# Editing a nanobody against a DUF7674 domain

The binder covered a patch of helices and loops on the target, a DUF7674 domain-containing protein from Cytophagales. One stretch of this surface carried histidine, lysine and arginine around a phenylalanine, while a neighboring stretch displayed two more phenylalanines, a leucine and a glutamate. All structures here were computed, so every effect on binding is a prediction rather than a measurement.

Target sequence: MKNEISRNELLNILANRIPEARREFMRMPDQLSVAAILNKLFDITASLISQHKFRVVKRCLLVAEDLLKEGDHDIRTSLKTVYMYRLATLLYKRDAQSEFVHFLLPIGLRTEFHRNTYPDE

Starting nanobody (VHH): QVQLVESGGALVQPGGSLRLSCAASGFTVRDDILRWYRQAPGKEREWVAGMLANSDPTSYEDSVKGRFTISRDDARNTVYLQMNSLKPEDTAVYYCNVDRDPDYWGQGTQVTVSS

Structure prediction before any mutation:
Amino acid sequence: MKNEISRNELLNILANRIPEARREFMRMPDQLSVAAILNKLFDITASLISQHKFRVVKRCLLVAEDLLKEGDHDIRTSLKTVYMYRLATLLYKRDAQSEFVHFLLPIGLRTEFHRNTYPDE
Amino acid sequence: QVQLVESGGALVQPGGSLRLSCAASGFTVRDDILRWYRQAPGKEREWVAGMLANSDPTSYEDSVKGRFTISRDDARNTVYLQMNSLKPEDTAVYYCNVDRDPDYWGQGTQVTVSS
């Protein structure tokens, strides 16, 4: 039994957890880096936020939360440095769309958002 | 058969108030993300207000914030938009929307704000 999610499982997990984006993930080349895959996840998340599709945004945030908890080192690192960095940059405005996302953030992602918004000096 | 039916649109003078209703049938709105959109002539349909599922959080487009209030009555399976301090710029067809795949849409109700 595996203890952590690996790179080779990542695309299938994303496609299964976010059915509305299955086609986008299943078309990605098998050899892409974790960072590239998580950049795609962010692009999809941001597009859905702009479309007010918060039911699907919630799915994106929940799978990102699980990757933060259960991913291997490369996945956890890329989630923080790629996905959460870009999400925090998008949400700092506190506009109407971002208010819903702030409410929807699971605890692990909320912690990472705080680190990106209020870094130590 | 899923249906959303808006009502309450009217002609009103600037500064007036209207309450729009959106009656749902064929499903229950209790667990759904609910939205109001509007479309002025010659413009793209734009989001106005939203309410998340299973809770109170609401959010509004900046130009209506403080004047419009989205709400729901789960017992009546109905979504509301209370519109106060109406302006000519609020003139549009207003649509009720439920976040599904694909979304459920009503047919719209006309609101006209004219001096």
């Amino acid at each position: 039994m595996k203890n952590e999610i690996s790179r080779n499982e990542l695309l299938n997990i994303l496609a299964n957890r976010i059915p509305e984006a299955r086609r986008e993930f299943m078309r990605m080349p098998d050899q892409l880096s974790v960072a590239a895959i998580l950049n795609k996840l962010f692009d999809i998340t941001a597009s859905l936020i702009s479309q007010h599709k918060f039911r699907v945004v919630k799915r994106c945030l929940l799978v990102a939360e699980d990757l933060l908890k259960e991913g291997d080192h490369d996945i956890r690192t890329s989630l923080k440095t790629v996905y959460m960095y870009r999400l925090a940059t998008l949400l700092y405005k506190r506009d109407a769309q971002s208010e819903f996302v702030h409410f929807l953030l699971p605890i692990g992602l909320r912690t990472e958002f705080h680190r990106n918004t209020y870094p130590d000096e | 058969q899923v249906q959303l039916v808006e009502s309450g649109g009217a002609l009103v003078q600037p500064g007036g108030s209207l309450r729009l209703s959106c009656a749902a049938s064929g499903f229950t709105v209790r667990d759904d993300i609910l939205r109001w959109y509007r479309q002025a002539p010659g413009k793209e349909r734009e989001w106005v207000a939203g309410m998340l599922a299973n809770s109170d959080p609401t959010s509004y487009e900046d130009s209506v914030k403080g004047r419009f209030t989205i709400s729901r009555d789960d017992a009546r399976n109905t979504v509301y938009l209370q519109m106060n301090s109406l302006k000519p710029e609020d003139t549009a067809v207003y649509y009720c929307n439920v976040d599904r795949d694909p979304d459920y849409w009503g047919q719209g109700t006309q609101v006209t704000v004219s001096s």

Residues are numbered sequentially along each chain, not by an antibody scheme. Each variant was made from, and compared with, the best design so far. Edits always refer to the binder.

Variant 1. I33L changed a CDR1 residue resting against target F54 and R55, and L52Y changed a CDR2 residue lying against target F100, F103 and L104. Predicted affinity fell sharply, and the starting design stayed. The variant could not be placed reliably. Different branching at 33 or a bulky ring at 52 may have spoiled a close hydrophobic fit.

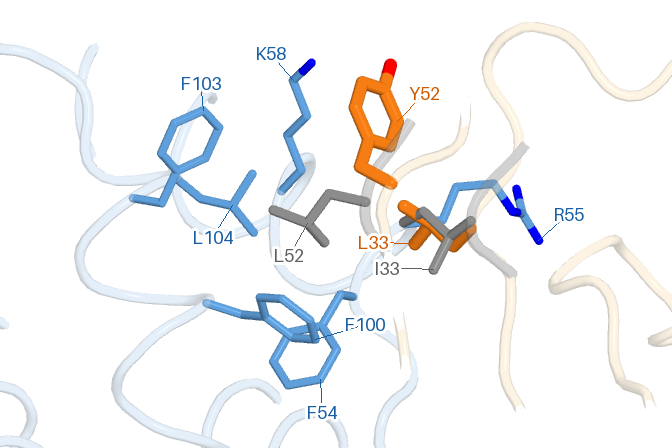
I33L and L52Y, overlaid on the earlier pose near target F54, R55, F100, F103 and L104, with old side chains gray, new ones orange and target residues blue. These views use one predicted model apiece and draw its polar contacts as dashes; the text goes by what most predictions agree on, which may be fewer bonds.

Variant 2. D99N and R100Y both lay in CDR3. Binder D99 formed salt bridges with target K53 and R55 and hydrogen bonds to the backbone of F54 and R55, while binder R100 bonded to K53 through its backbone. The pair caused a large decrease in predicted affinity and was dropped. No dependable complex emerged. Neutralizing an acid that faced two positive residues was a plausible cause, though the tyrosine may have contributed.

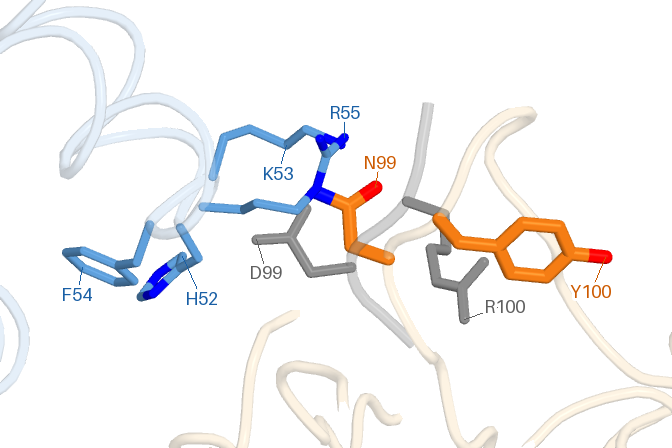
D99N and R100Y, superimposed on the earlier pose beside target H52, K53, F54 and R55.

Variant 3. S59H replaced a CDR2 serine that touched target F100 and hydrogen-bonded to target E99 and the A96 backbone. D99W replaced the salt-bridging aspartate. Predicted affinity dropped steeply, so neither was kept. The binding mode was uncertain, but both edits put rings where small polar groups had made specific bonds.

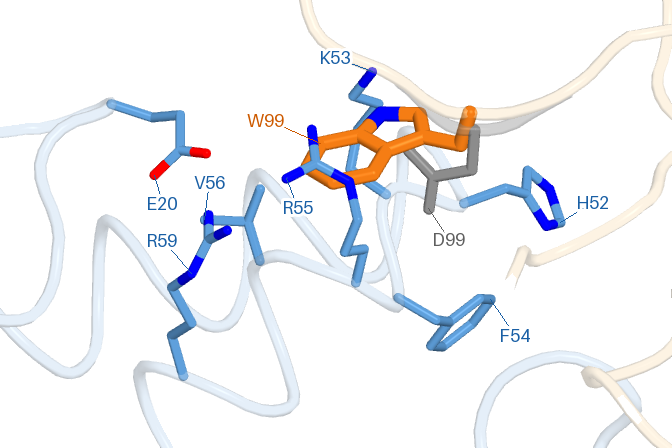
D99W, overlaid on the earlier pose near target K53, F54 and R55.

Variant 4. A53P altered a CDR2 residue with no lasting target contact, and D99E lengthened the acid facing target K53 and R55. Predicted affinity increased, and this became the best design so far. Binder E99 lay along target K53, F54 and R55 and kept the hydrogen bonds to their main chain at F54 and R55. The salt bridges from this position disappeared, as did one between binder D103 and target K53. The longer acid may have fitted better, or P53, still out of contact, may have stiffened its loop.

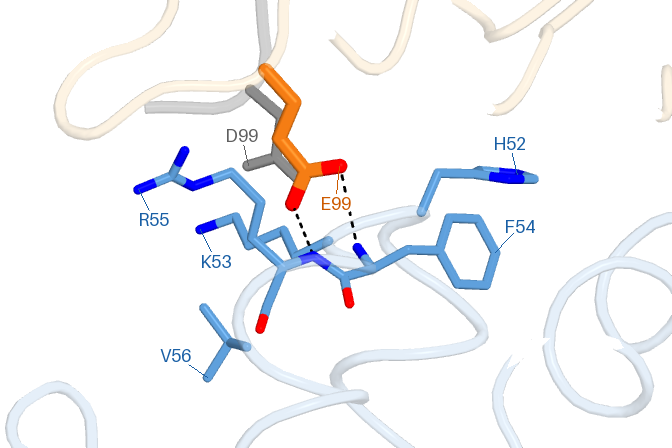
D99E beside target K53, F54 and R55.

Variant 5. E99Q alone exchanged that glutamate, nestled against target K53, F54 and R55, for its amide. The result was a large decrease in predicted affinity, and the glutamate stayed. No credible pose was found. Because the two side chains are nearly the same size, the negative charge probably mattered in this basic neighborhood, even without a modeled salt bridge.

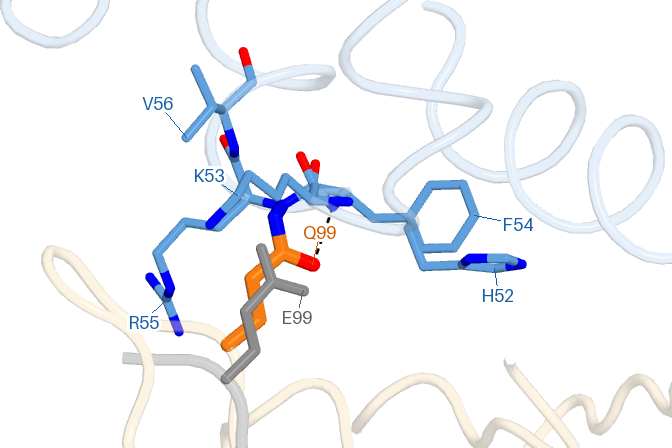
E99Q with target K53, F54 and R55.

Variant 6. L52N and P57S changed two CDR2 residues, the leucine touching target F100 and L104 and the proline touching target F103. Predicted affinity decreased greatly, and both were discarded. The model could not settle on an interface. Small polar side chains were probably poor covers for this greasy surface.

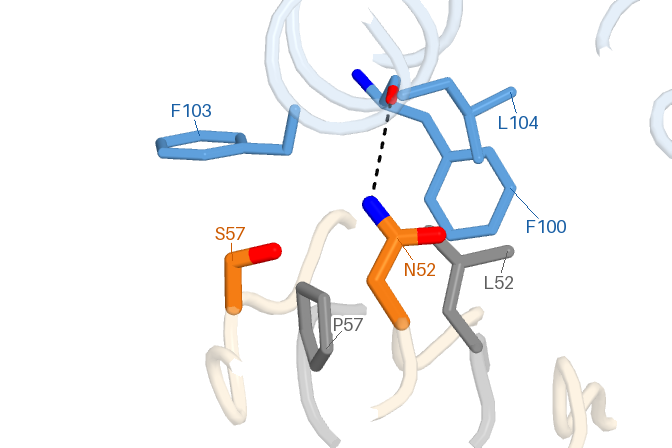
L52N and P57S near target F100, F103 and L104.

Variant 7. R35P replaced a CDR1 arginine hydrogen-bonded to the backbone of target H52, and S59N replaced the serine bonded to target A96 and E99. This combination was rejected after a steep fall in predicted affinity. Its placement was unreliable. Proline cannot donate a hydrogen bond and may have distorted the strand, while asparagine may have crowded the serine's site.

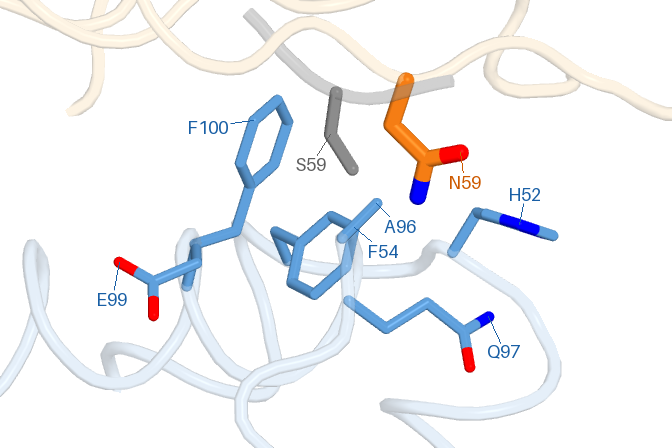
S59N near target A96, E99 and F100.

Variant 8. D32E lengthened a CDR1 acid that had no consistent contact, and P57F replaced the proline against target F103. Predicted affinity rose, and both edits were carried forward. Binder E32 formed a salt bridge with target R55, and binder F57 spread across target E99, F100 and F103. Binder D31, Y37 and W47 also gained contacts with target R55, H52 and Q97, respectively. Either the new charge pair or the broader packing could explain the gain.

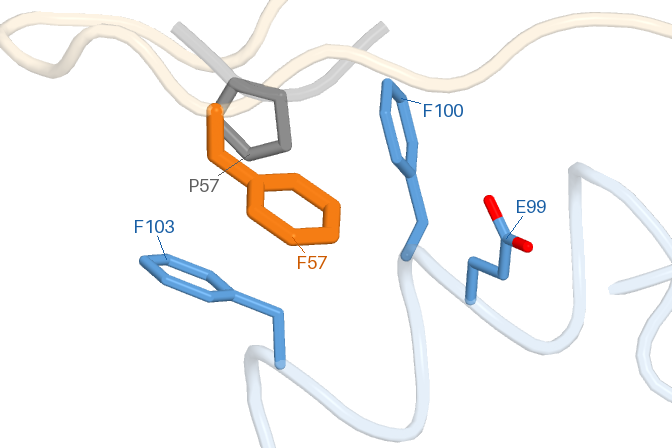
P57F against target E99, F100 and F103.

Variant 9. E32D shortened the acid paired with target R55, and G50D changed a CDR2 glycine that only grazed target F100. A large loss of predicted affinity followed, leaving variant 8 in place. No trustworthy pose remained. Earlier designs had accommodated D32, so the likelier problem was a charged side chain at 50, pressed toward an aromatic ring.

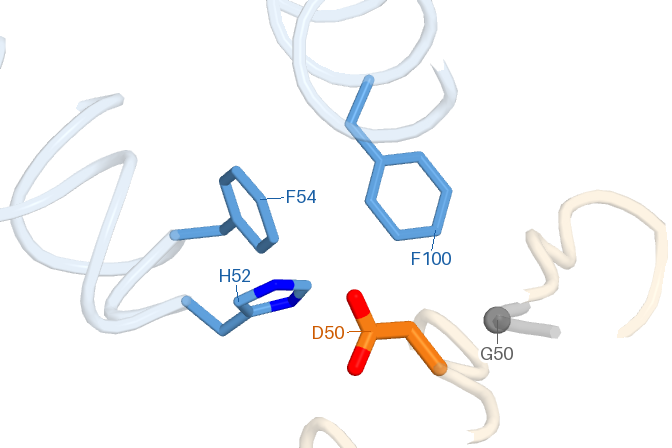
G50D near target H52, F54 and F100.

Variant 10. R35H alone replaced the arginine bonded to the backbone of target H52. Predicted affinity increased, making this the best design so far. Binder H35 settled against target F54, although binder D31 and E32 lost their bonds to target R55, and binder Y37 lost its bond to target H52. A compact, mostly neutral ring probably suited F54 and the nearby positive K53 better than a long cation did. Fewer polar contacts did not mean a poorer prediction.

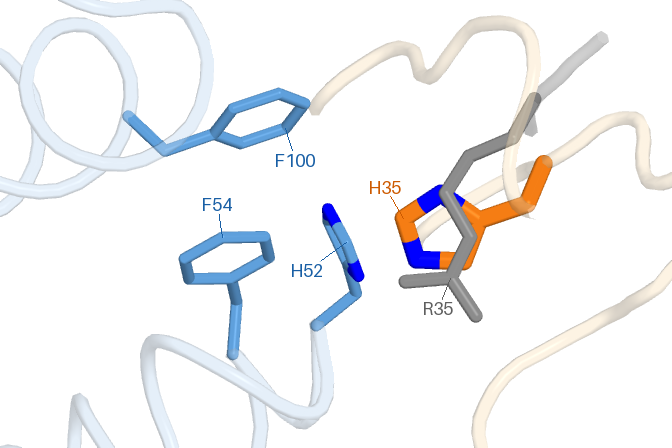
R35H with target H52, F54 and F100.

Variant 11. S59T added a methyl group to the serine bonded to target A96 and E99, and R100L replaced a residue that now only brushed target R55. Predicted affinity was much lower, and neither edit was retained. Binder T59 touched target A96 and F100 but made neither hydrogen bond, while binder L100 remained marginal. Binder K65 lost a salt bridge to target E99, and binder D103 regained one to target K53. The methyl may have turned the hydroxyl away from its partners.

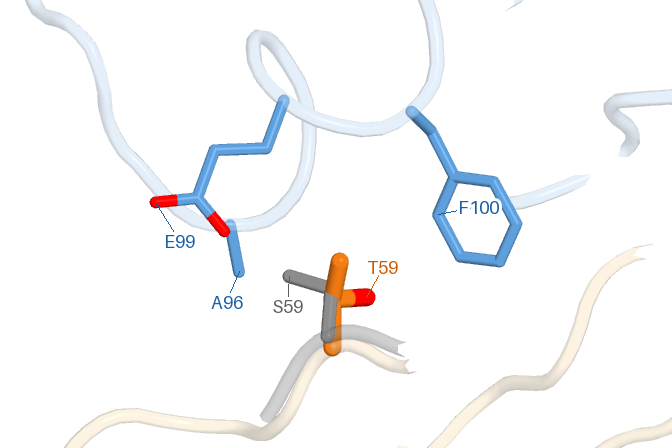
S59T beside target A96, E99 and F100.

Variant 12. I33K put a charge where isoleucine met target F54 and R55, and S59L removed the hydroxyl serving target A96 and E99. Predicted affinity decreased sharply, so variant 10 stood. The complex was too uncertain to read. Lysine could have been repelled by R55, and leucine could not replace the serine's hydrogen bonds.

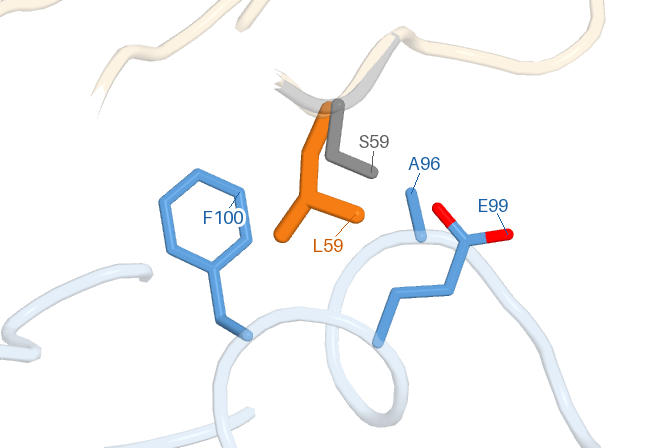
S59L, overlaid on the earlier pose near target A96, E99 and F100.

Variant 13. F57K replaced the ring spanning target E99, F100 and F103, and S59F replaced the hydrogen-bonding serine beside it. The edits lowered predicted affinity greatly and were set aside. Binder F59 now covered those three residues, while binder K57 touched only F103. Binder I33 reached target F100, but binder W47, L52 and S55 each lost a hydrophobic-patch contact. The relocated ring apparently could not make up for the lost hydrogen bonds and disturbed packing.

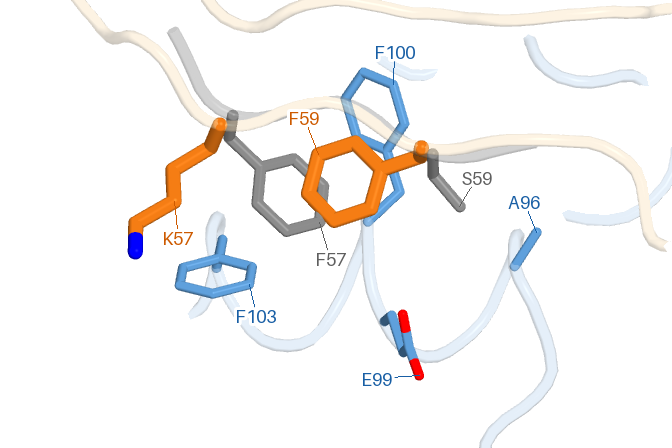
F57K and S59F with target A96, E99, F100 and F103.

Variant 14. N54G changed a CDR2 residue without a persistent contact, and F57P restored proline in place of the ring covering target E99, F100 and F103. Predicted affinity went up, and both edits were adopted. Binder G54 stayed out of contact, and binder P57 touched only target F103. Binder W47 lost target F100, and binder L52 and S55 lost target F103. The contacts did not explain the gain, though glycine and proline may have favored a better loop shape.

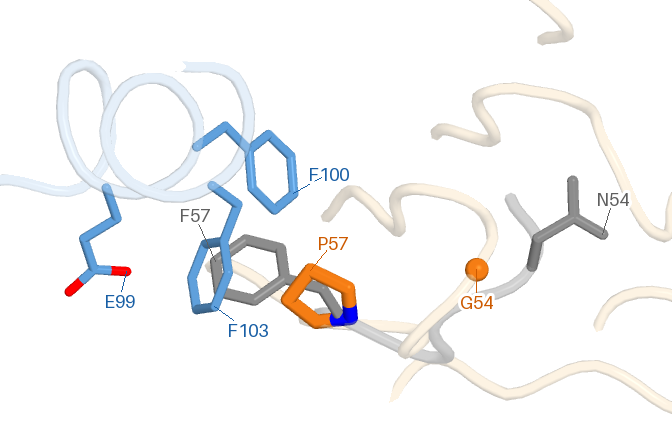
N54G and F57P near target E99, F100 and F103.

Variant 15. L52R replaced the leucine against target F100 and L104, and R100G removed a side chain at the fringe of target R55. Predicted affinity suffered a large decrease, and variant 14 was kept. The binder had no well-defined placement. A charge on the hydrophobic patch was probably costly, and glycine may have loosened CDR3.

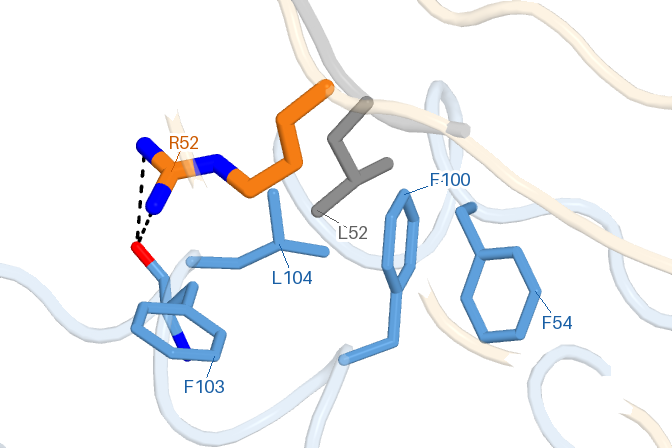
L52R near target F54, F100, F103 and L104.

Variant 16. H35R replaced the histidine that touched target F54 and by now also bonded to the H52 backbone. P57F replaced the proline against target F103. Predicted affinity fell far, and both were rejected. Binder R35 kept the backbone bond but lost F54, while binder F57 again spanned target E99, F100 and F103. Several contacts seen in variant 8 returned, including the salt bridge from binder E32 to target R55, but binder E99 no longer lay against R55. Undoing R35H probably contributed, since that edit had helped on its own.

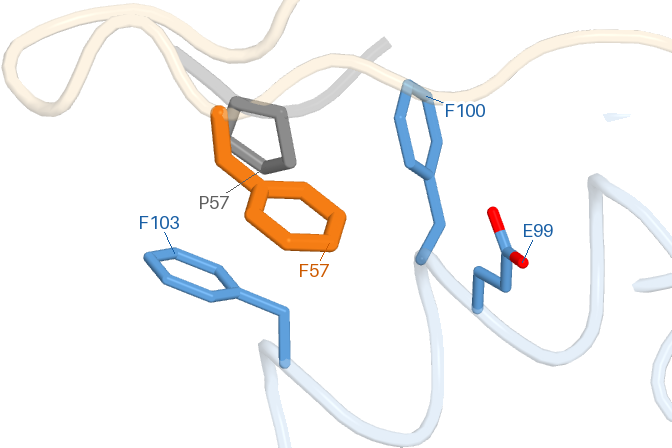
P57F beside target E99, F100 and F103.

The best design overall was variant 14, which carried D32E, R35H, A53P, N54G and D99E. Its interface was modeled with confidence, and its predicted affinity was far above that of the start.

Final nanobody: QVQLVESGGALVQPGGSLRLSCAASGFTVRDEILHWYRQAPGKEREWVAGMLPGSDPTSYEDSVKGRFTISRDDARNTVYLQMNSLKPEDTAVYYCNVERDPDYWGQGTQVTVSS

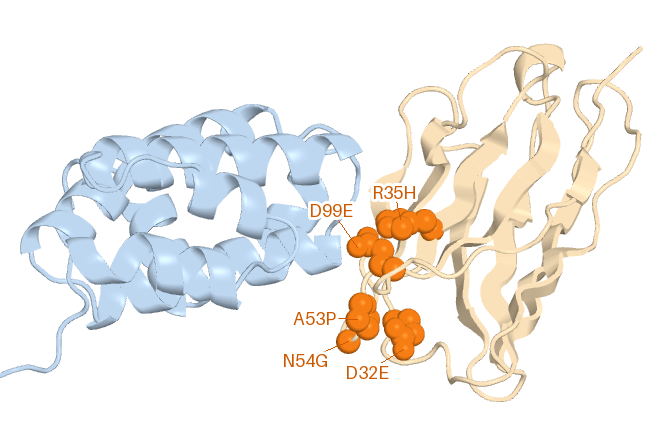
The final complex, with the target pale blue, the binder pale orange and side chains that differ from the start as orange spheres.

Against the target's basic stretch, the predictions favored an acid at binder position 99, with glutamate in the best design, and histidine over arginine at 35, beside target H52 and F54. These were the firmest lessons, because single edits tested both the charge at 99 and the ring at 35. Binder I33 completed the packing against target F54 and R55.

Across target F100, F103 and L104, the predictions favored modest nonpolar side chains, with leucine at binder position 52 and proline at 57, although phenylalanine at 57 was also accommodated. Binder S59 supplied a small hydroxyl for target A96 and E99, supported by framework W47 and K65. Paired edits left the evidence here less direct, but the modeled preference was to avoid enlarging 59, placing charge at 33, 50 or 52, or adding contacts merely for their number.